Redesigning a minibinder against a phage head-tail connector protein

The target is the phage gp6-like head-tail connector protein from Massilia.

Target sequence: MTTREIAPPAVLAVALSDAKDVLRIEQDDTAFDAQLAIWIAGITVEAEHTTGRKFVNRPMRVTLDQFSDAICLSTPTFSVESVKFIDAAGQPQTLAPVDYYADKITEPGYVIPASGRAWPATAPRVHVVDVDYTAGYGPDATTTPPGARLYILARLAEQWDPVTKEFKETVRSNFIGRLLDGLRVYGG

Starting binder sequence: MSEEERAALERRYQEISRRLEELEVEMVDAEPNGASPAVKAAIEREFKELLAELLEIARRLREQ

Backbone model:
């Protein structure tokens, strides 16, 4: 079972305008936009890894060597786009949406056969099942969980001015370290 | 800047840091307790404002 991100999110998990507001950079001053975007993206990947969650929507694919009883998806699951497989005769097939149920409410999400159905037979080889889905909370930064947005902004502030990090350590403050705790997923 | 001004900035920095820790706890607790979007937005707004003030103080302390 191999899960991969087909493309990165189309937009940042924290709006560049919000980052510039916190850093007190004028919105029409674009001198740092590229650098800020790179830092936000990197911190976002770290936060996604730490929480086991995908924040902004992106296309995902899970590939299996055979159908499993329940196909585990990334957290959260926004939508399931298709279930494709290579049948026993070696022909590519696409399941009709009525043949499966996508549980997008649980964490993680799952794909299972629709009530009263079973998974079809597959060719006796690897990589015969592909599930294409969208992982994330929604299409833009407004759907990023607030705790994750604050974590990203606080880490960005540390990149912007390292003295902030050094002084925090001196006063033994750790207002960043627990922002993600409410977002961690079991097994994530 | 004077020793008095520096000490005042350092005290303010410590006060902000403690408040940010409190807001962190409030945010972590808000999700499982079903806090309204308005409550989460208020926490986020205060956190961002204090973070910006913290950066300004750090800059002043660096520059003497």
């Amino acid at each position: 079972m191999t899960t991969r991100e087909i493309a990165p999110p189309a937009v940042l998990a924290v709006a560049l305008s919000d980052a510039k507001d916190v850093l007190r950079i004028e919105q029409d001053d674009t001198a740092f936009d590229a650098q800020l975007a790179i830092w936000i993206a990197g911190i976002t990947v770290e936060a996604e890894h730490t929480t086991g969650r995908k924040f902004v929507n992106r296309p995902m694919r899970v590939t299996l060597d055979q159908f499993s009883d329940a196909i585990c998806l990334s957290t959260p699951t926004f939508s399931v786009e298709s279930v494709k497989f290579i049948d026993a005769a070696g022909q590519p097939q696409t399941l009709a949406p009525v043949d499966y149920y996508a549980d997008k409410i649980t964490e993680p999400g799952y794909v299972i056969p629709a009530s009263g159905r079973a998974w079809p037979a597959t060719a006796p080889r690897v990589h015969v099942v592909d599930v294409d889905y969208t992982a994330g909370y929604g299409p833009d930064a407004t759907t990023t969980p607030p705790g994750a947005r604050l974590y990203i902004l606080a880490r960005l502030a540390e990149q912007w001015d390292p003295v902030t990090k050094e002084f925090k350590e001196t006063v033994r403050s750790n207002f960043i370290g627990r922002l993600l705790d409410g977002l961690r997923v079991y097994g994530g | 800047m004077s020793e008095e001004e520096r000490a005042a900035l350092e005290r303010r920095y410590q006060e902000i840091s403690r408040r940010l820790e409190e807001l962190e706890v409030e945010m972590v607790d808000a999700e499982p307790n079903g806090a309204s979007p308005a409550v989460k937005a208020a926490i986020e707004r205060e956190f961002k404002e204090l973070l910006a003030e913290l950066l300004e103080i750090a800059r002043r302390l660096r520059e003497q």

All structures and outcomes here come from computed predictions of the binding interface, not from measurements.

Do Glu10Val and Glu49Asp together improve or worsen binding? In the starting binder, our first reference, Glu10 on helix 1 rests against the target's Phe167, and Glu49 on helix 2 forms a salt bridge with its Arg24. The pair is predicted to worsen binding. Val10 still meets Phe167, but the shorter Asp49 hardly reaches Arg24. The lost bridge is a plausible cause, though neither edit is tested alone.

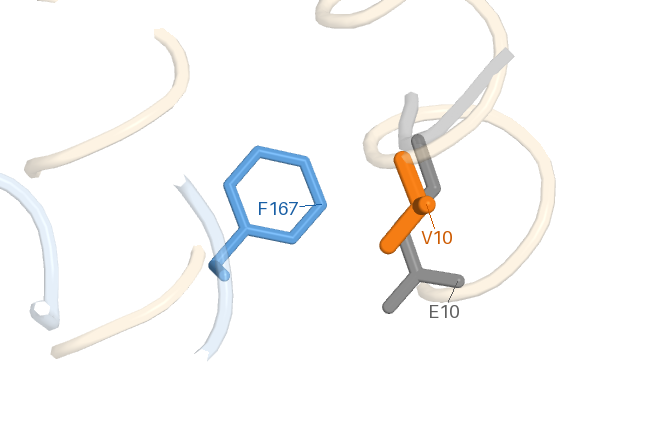
Glu10Val beside the target's Phe167, with the old side chain in gray, the new one in orange and target residues in blue. Dashes in these pictures mark polar contacts in a single prediction; the discussion ignores those that don't recur across predictions.

How does Val28Trp compare with the reference? The binder's Val28, on helix 1, only grazes the target's Arg178 and Leu179. The variant is predicted to underperform by a wide margin. Tryptophan does find contacts, with the target's Asp181 and Gly182, but its large ring may leave too little room for the binder to settle.

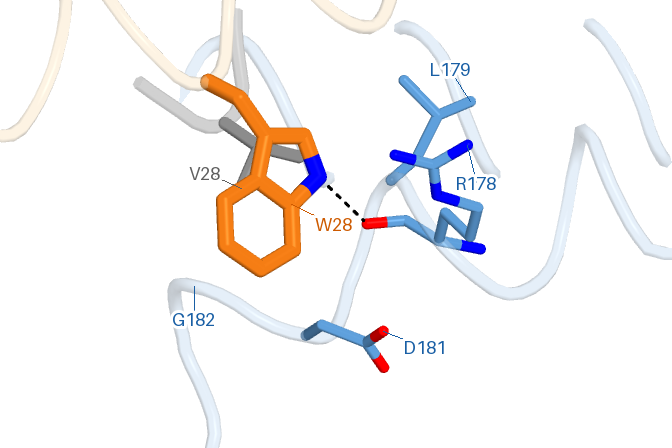
Val28Trp with the target's Arg178, Leu179, Asp181 and Gly182.

Is Leu55Met at least as good as the reference? Leu55, on the binder's helix 2, lies against the target's Val22, Leu23 and Ala157. Yes, it is predicted to roughly match. Methionine keeps Ala157 and trades the other two for the target's Trp160, apparently an even exchange of hydrophobic contact. A tie does not replace the reference, so leucine stays.

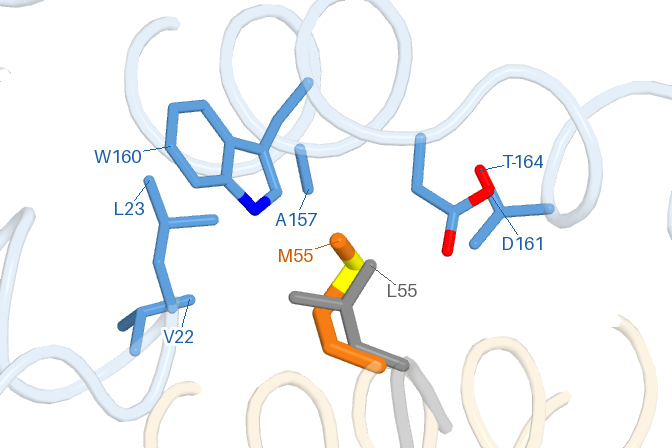
Leu55Met near the target's Val22, Leu23, Ala157 and Trp160.

Does Glu44Asp help or hurt? The binder's Glu44, on helix 2, pairs with the target's Arg149 and leans on its Leu150. It is predicted to hurt badly, and the binder can no longer be placed reliably on the target. Aspartate has the same charge but is one carbon shorter, which suggests that reach matters here.

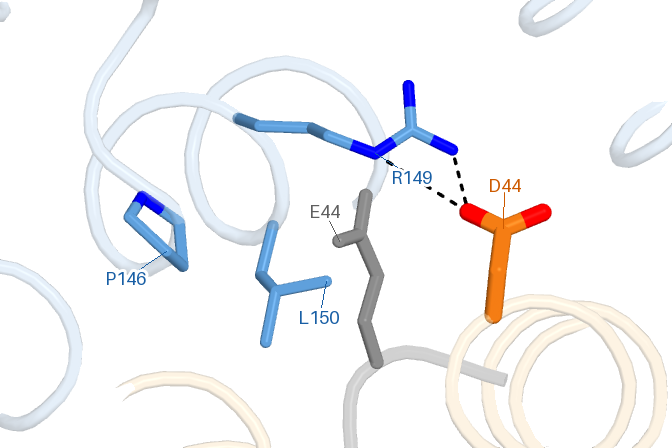
Glu44Asp with the target's Pro146, Arg149 and Leu150.

How do Val28Met and Leu51Met fare together? The binder's Val28 is at the fringe of contact, while its Leu51, on helix 2, nestles among the target's Val22, Leu153, Ala154, Ala157 and Phe175. The variant probably underperforms the reference. Met28 reaches the target's Arg178 and the binder's Ala52 now touches its Arg24, but Met51 keeps only Ala154 and Phe175. Branched leucine may fill this patch better, although the bulkier residue at 28 could also contribute.

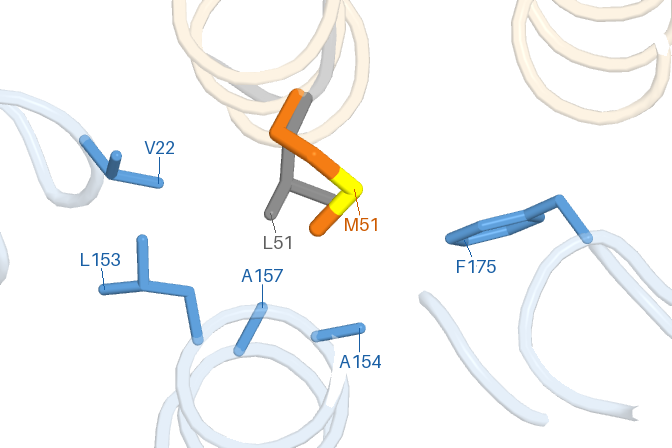
Leu51Met among the target's Val22, Leu153, Ala154, Ala157 and Phe175.

Does a binder with Val28Ser and Ala52Ser hold up against the reference? Its Val28 brushes the target's Arg178 and Leu179, and its Ala52, on helix 2, touches the target's Val22. Yes, and it is predicted to surpass it, so this becomes the new reference.

Ser52 keeps that contact and adds hydrogen bonds to the Val22 backbone and to the target's Arg24. Ser28 makes little contact itself, but its binder neighbors Met27, Glu31 and Pro32 now meet the target's Gly147, Leu183 and Gly182 respectively, while the binder's Leu51 loses Ala154. The hydrogen bonds and a closer approach of helix 1 may both help, and the credit cannot be divided.

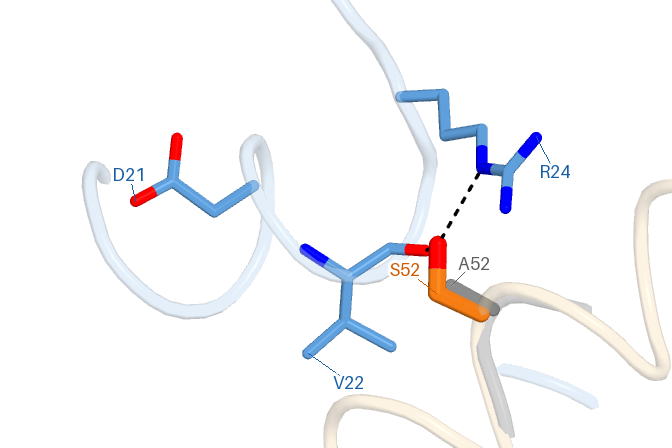
Ala52Ser beside the target's Asp21, Val22 and Arg24.

Does Gln14Ala improve or worsen binding? In the current reference, the binder's Gln14 on helix 1 has no consistent partner on the target. The edit does neither and looks neutral in the prediction. Alanine finds no partner either, so there was probably little to lose, and the reference stands.

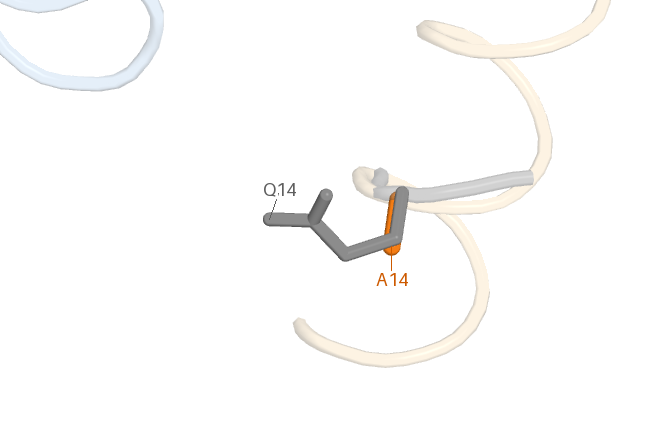
Gln14Ala, with no target residue close enough to draw.

What does Leu51Gln do relative to the reference? The binder's Leu51 now sits against the target's Val22, Leu153 and Ala157. The variant is predicted to underperform severely, with no dependable placement on the target. Glutamine is similar in size, but burying its polar amide among nonpolar side chains is likely to be costly.

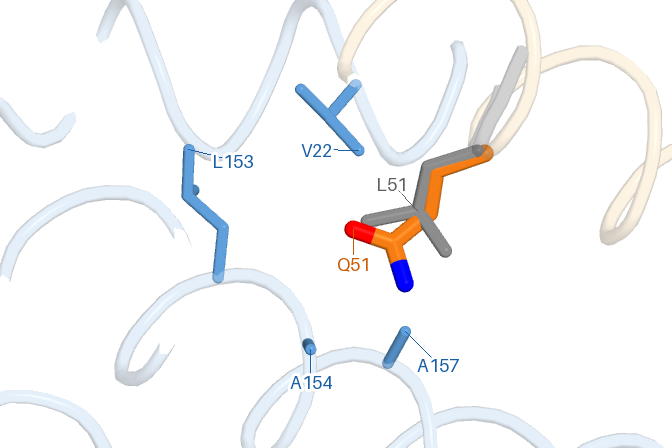
Leu51Gln facing the target's Val22, Leu153, Ala154 and Ala157.

Can Ser52Val with Arg59Met keep up with the reference? The binder's Ser52 hydrogen-bonds to the target's Val22 backbone and Arg24, and its Arg59, further along helix 2, skims the target's Asp161. No, the pair is predicted to fall far short. Val52 touches both of serine's partners but has no hydroxyl to bond with them, and Met59 stays marginal. Other contacts fade too, including the binder's Lys48 with the target's Asp18. Losing the hydrogen bonds is the likelier cause, but Arg59Met may share the blame.

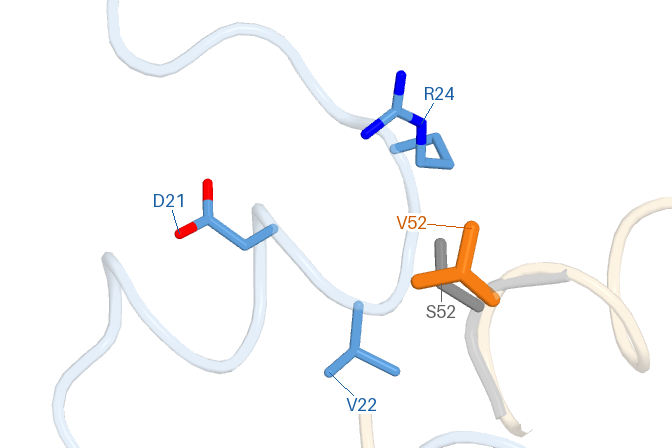
Ser52Val beside the target's Asp21, Val22 and Arg24.

Is Phe47Tyr a gain or a loss for binding? The binder's Phe47, on helix 2, contacts the target's Leu150, Ala154, Phe175 and Leu179. It is a predicted gain, and tyrosine joins the two serines in the reference. The ring keeps Leu150 and Ala154, gives up the other two, and hydrogen-bonds to the target's Arg172. That arginine also gains a salt bridge with the binder's Glu24 and a contact with its Leu20. The added hydroxyl seems to help hold Arg172 where both binder helices can engage it.

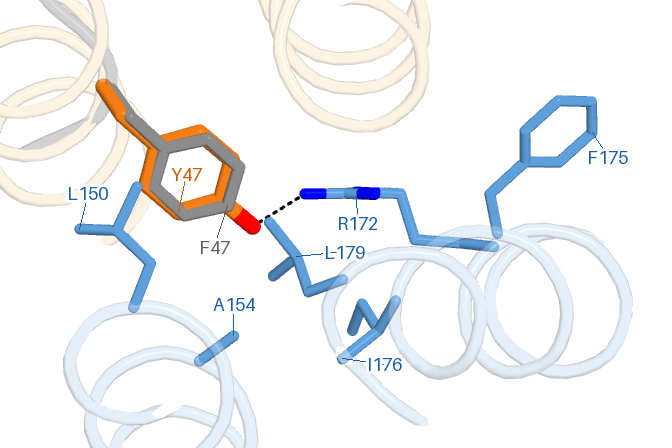
Phe47Tyr with the target's Leu150, Ala154, Arg172, Phe175 and Leu179.

How do Glu24Lys and Glu56Leu stand against the reference? The binder's Glu24, on helix 1, bridges to the target's Arg172 and lies along its Phe175, Ile176 and Leu179. Glu56, on helix 2, touches the target's Arg24. The variant is predicted to underperform heavily. Lys24 hydrogen-bonds to the target backbone at Asn174 and Gly177, but the salt bridge disappears, as does the binder's Leu20 contact with Arg172. Leu56 scarcely meets Arg24. Reversing the charge beside an arginine is the main suspect, though it is not isolated here.

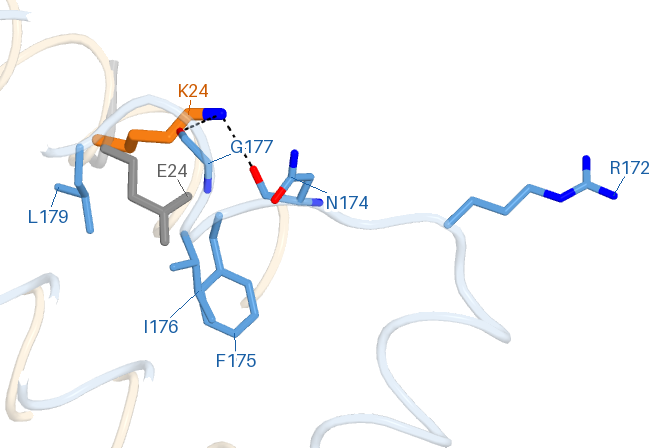
Glu24Lys near the target's Arg172, Asn174, Phe175, Gly177 and Leu179.

Does Glu56Arg do at least as well as the reference? The binder's Glu56 rests on the target's Arg24 without forming a salt bridge. Yes, the prediction is about level, and the reference is unchanged. Arg56 keeps the contact while bringing two positive charges close together. The binder's Glu53 picks up a salt bridge with Arg24, which may offset the repulsion.

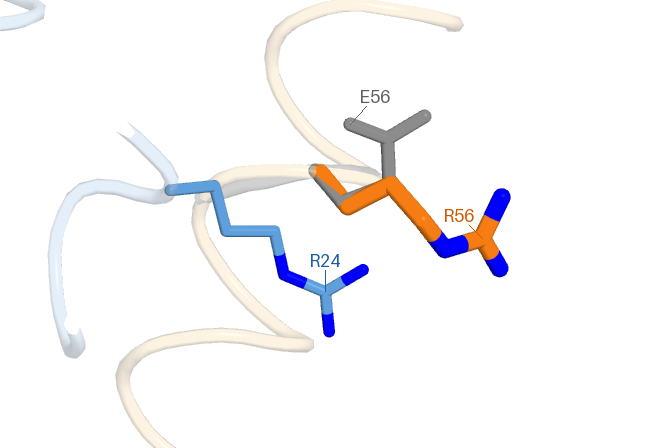
Glu56Arg next to the target's Arg24.

Do Glu31Met and Pro32Ile strengthen or weaken binding? At the end of the binder's helix 1, Glu31 touches the target's Gly182 and Leu183, and Pro32 touches Gly182. Neither, as the pair is predicted to be neutral and is not kept. Met31 contacts the target's Pro146 and Leu183, while Ile32 has only a glancing contact with Gly182. Extra hydrophobicity at this edge seems to bring no net benefit.

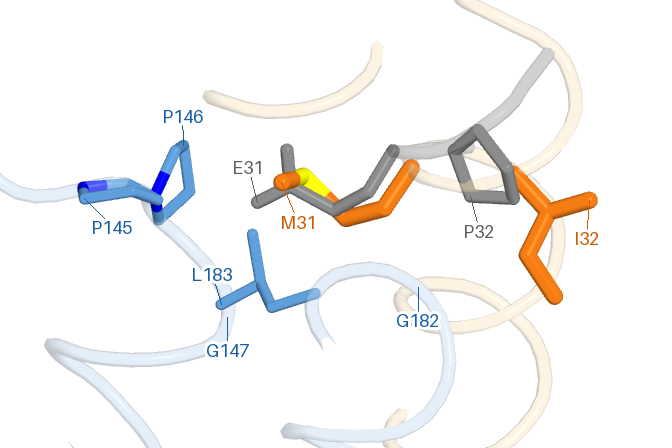
Glu31Met and Pro32Ile near the target's Pro146, Gly182 and Leu183.

How does Glu44Met combined with Arg62Lys compare? The binder's Glu44 bridges to the target's Arg149 and touches Leu150, though it also sits near the like-charged Asp18. Its Arg62, late in helix 2, bridges to the target's Asp161 and touches Val163. The variant probably underperforms the reference. Lys62 preserves arginine's contacts. Met44 lies against the target's Pro146, Arg149 and Leu150 but cannot form a salt bridge, and the binder's Ser52 loses its hydrogen bond to Arg24. Taken with Glu44Asp, this suggests position 44 needs both length and charge, though Arg62Lys may play a part.

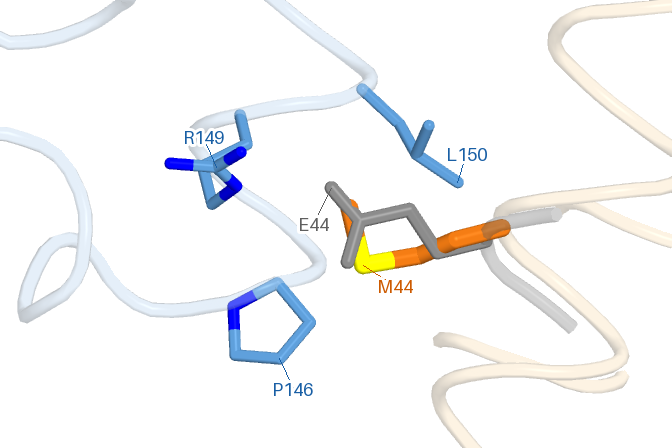
Glu44Met with the target's Pro146, Arg149 and Leu150.

Does Glu24Tyr meet the standard of the reference? The binder's Glu24 pairs with the target's Arg172 and runs alongside its Phe175, Ile176 and Leu179. No, it is predicted to fall a long way short. Tyrosine keeps Phe175 and Leu179, but the salt bridge goes, and the binder's Leu20, Met27 and Glu31 each lose contact with a target residue. As with lysine, removing the acid appears to unsettle the arrangement around Arg172.

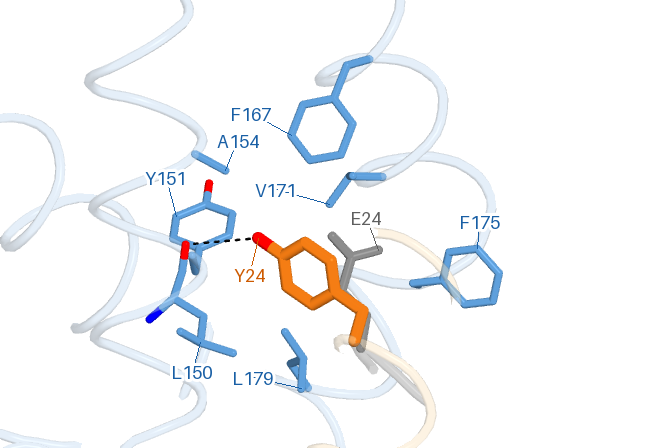
Glu24Tyr near the target's Leu150, Phe167, Phe175 and Leu179.

Do Glu21Asn and Leu55Thr improve or worsen binding? The binder's Glu21, on helix 1, touches the target's Phe175, and its Leu55 touches the target's Leu23 and Ala157. Together they look neutral in the prediction, so neither is adopted. Asn21 keeps Phe175 and hydrogen-bonds to the target's Arg172, the smaller Thr55 keeps only Leu23, and the backbone of the binder's Ser52 bonds to the target's Arg24. Small gains and losses may be cancelling.

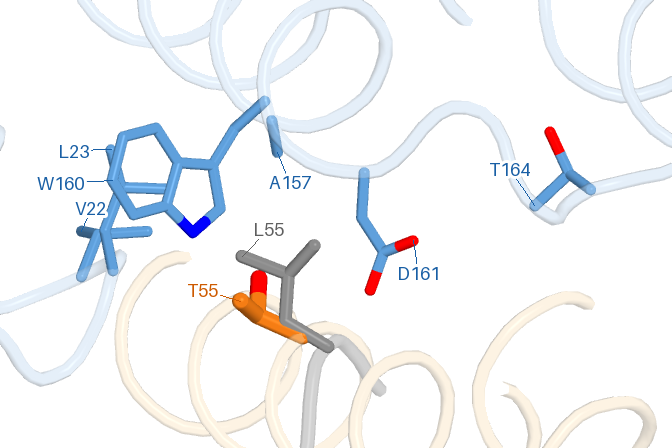
Leu55Thr near the target's Val22, Leu23, Ala157 and Trp160.

The best design overall carries Val28Ser, Phe47Tyr and Ala52Ser. It is predicted to bind far better than the start, with a confidently modelled interface.

Final binder sequence: MSEEERAALERRYQEISRRLEELEVEMSDAEPNGASPAVKAAIEREYKELLSELLEIARRLREQ

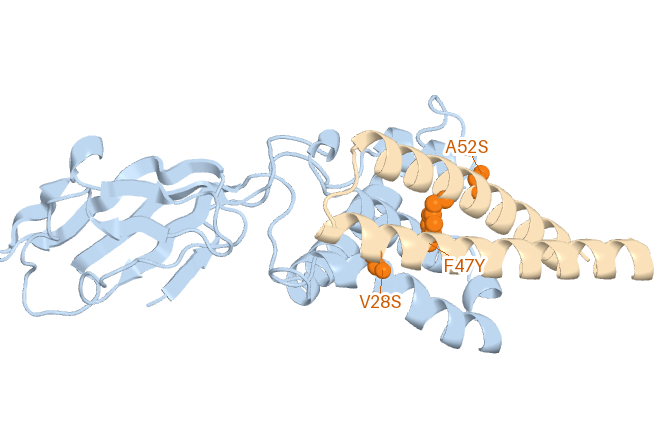
The final complex, with the target in pale blue, the binder in pale orange and the side chains that differ from the start as orange spheres.

For this target, the predictions favor a hydrophobic center surrounded by well-placed polar partners for its arginines. On the binder, the center is Leu51, against the target's Val22, Leu153 and Ala157, and Tyr47, against Leu150 and Ala154. Binder Tyr47 and Glu24 both engage the target's Arg172, and a full-length glutamate at 44 serves its Arg149. Serine at 52, adopted together with serine at 28, bonds to the target's Val22 backbone and Arg24. The binder's Lys48 and Arg62 also pair with the target's Asp18 and Asp161, although neither is tested alone.

The predictions argue against glutamine at binder position 51, a shorter acid at 44, losing the acid at 24, and tryptophan at 28. Less directly, from paired edits, they discourage methionine at 44 or 51, valine at 52 and aspartate at 49. Binder positions 14, 21, 31, 32, 55 and 56 look more forgiving, each accepting some change without a predicted gain.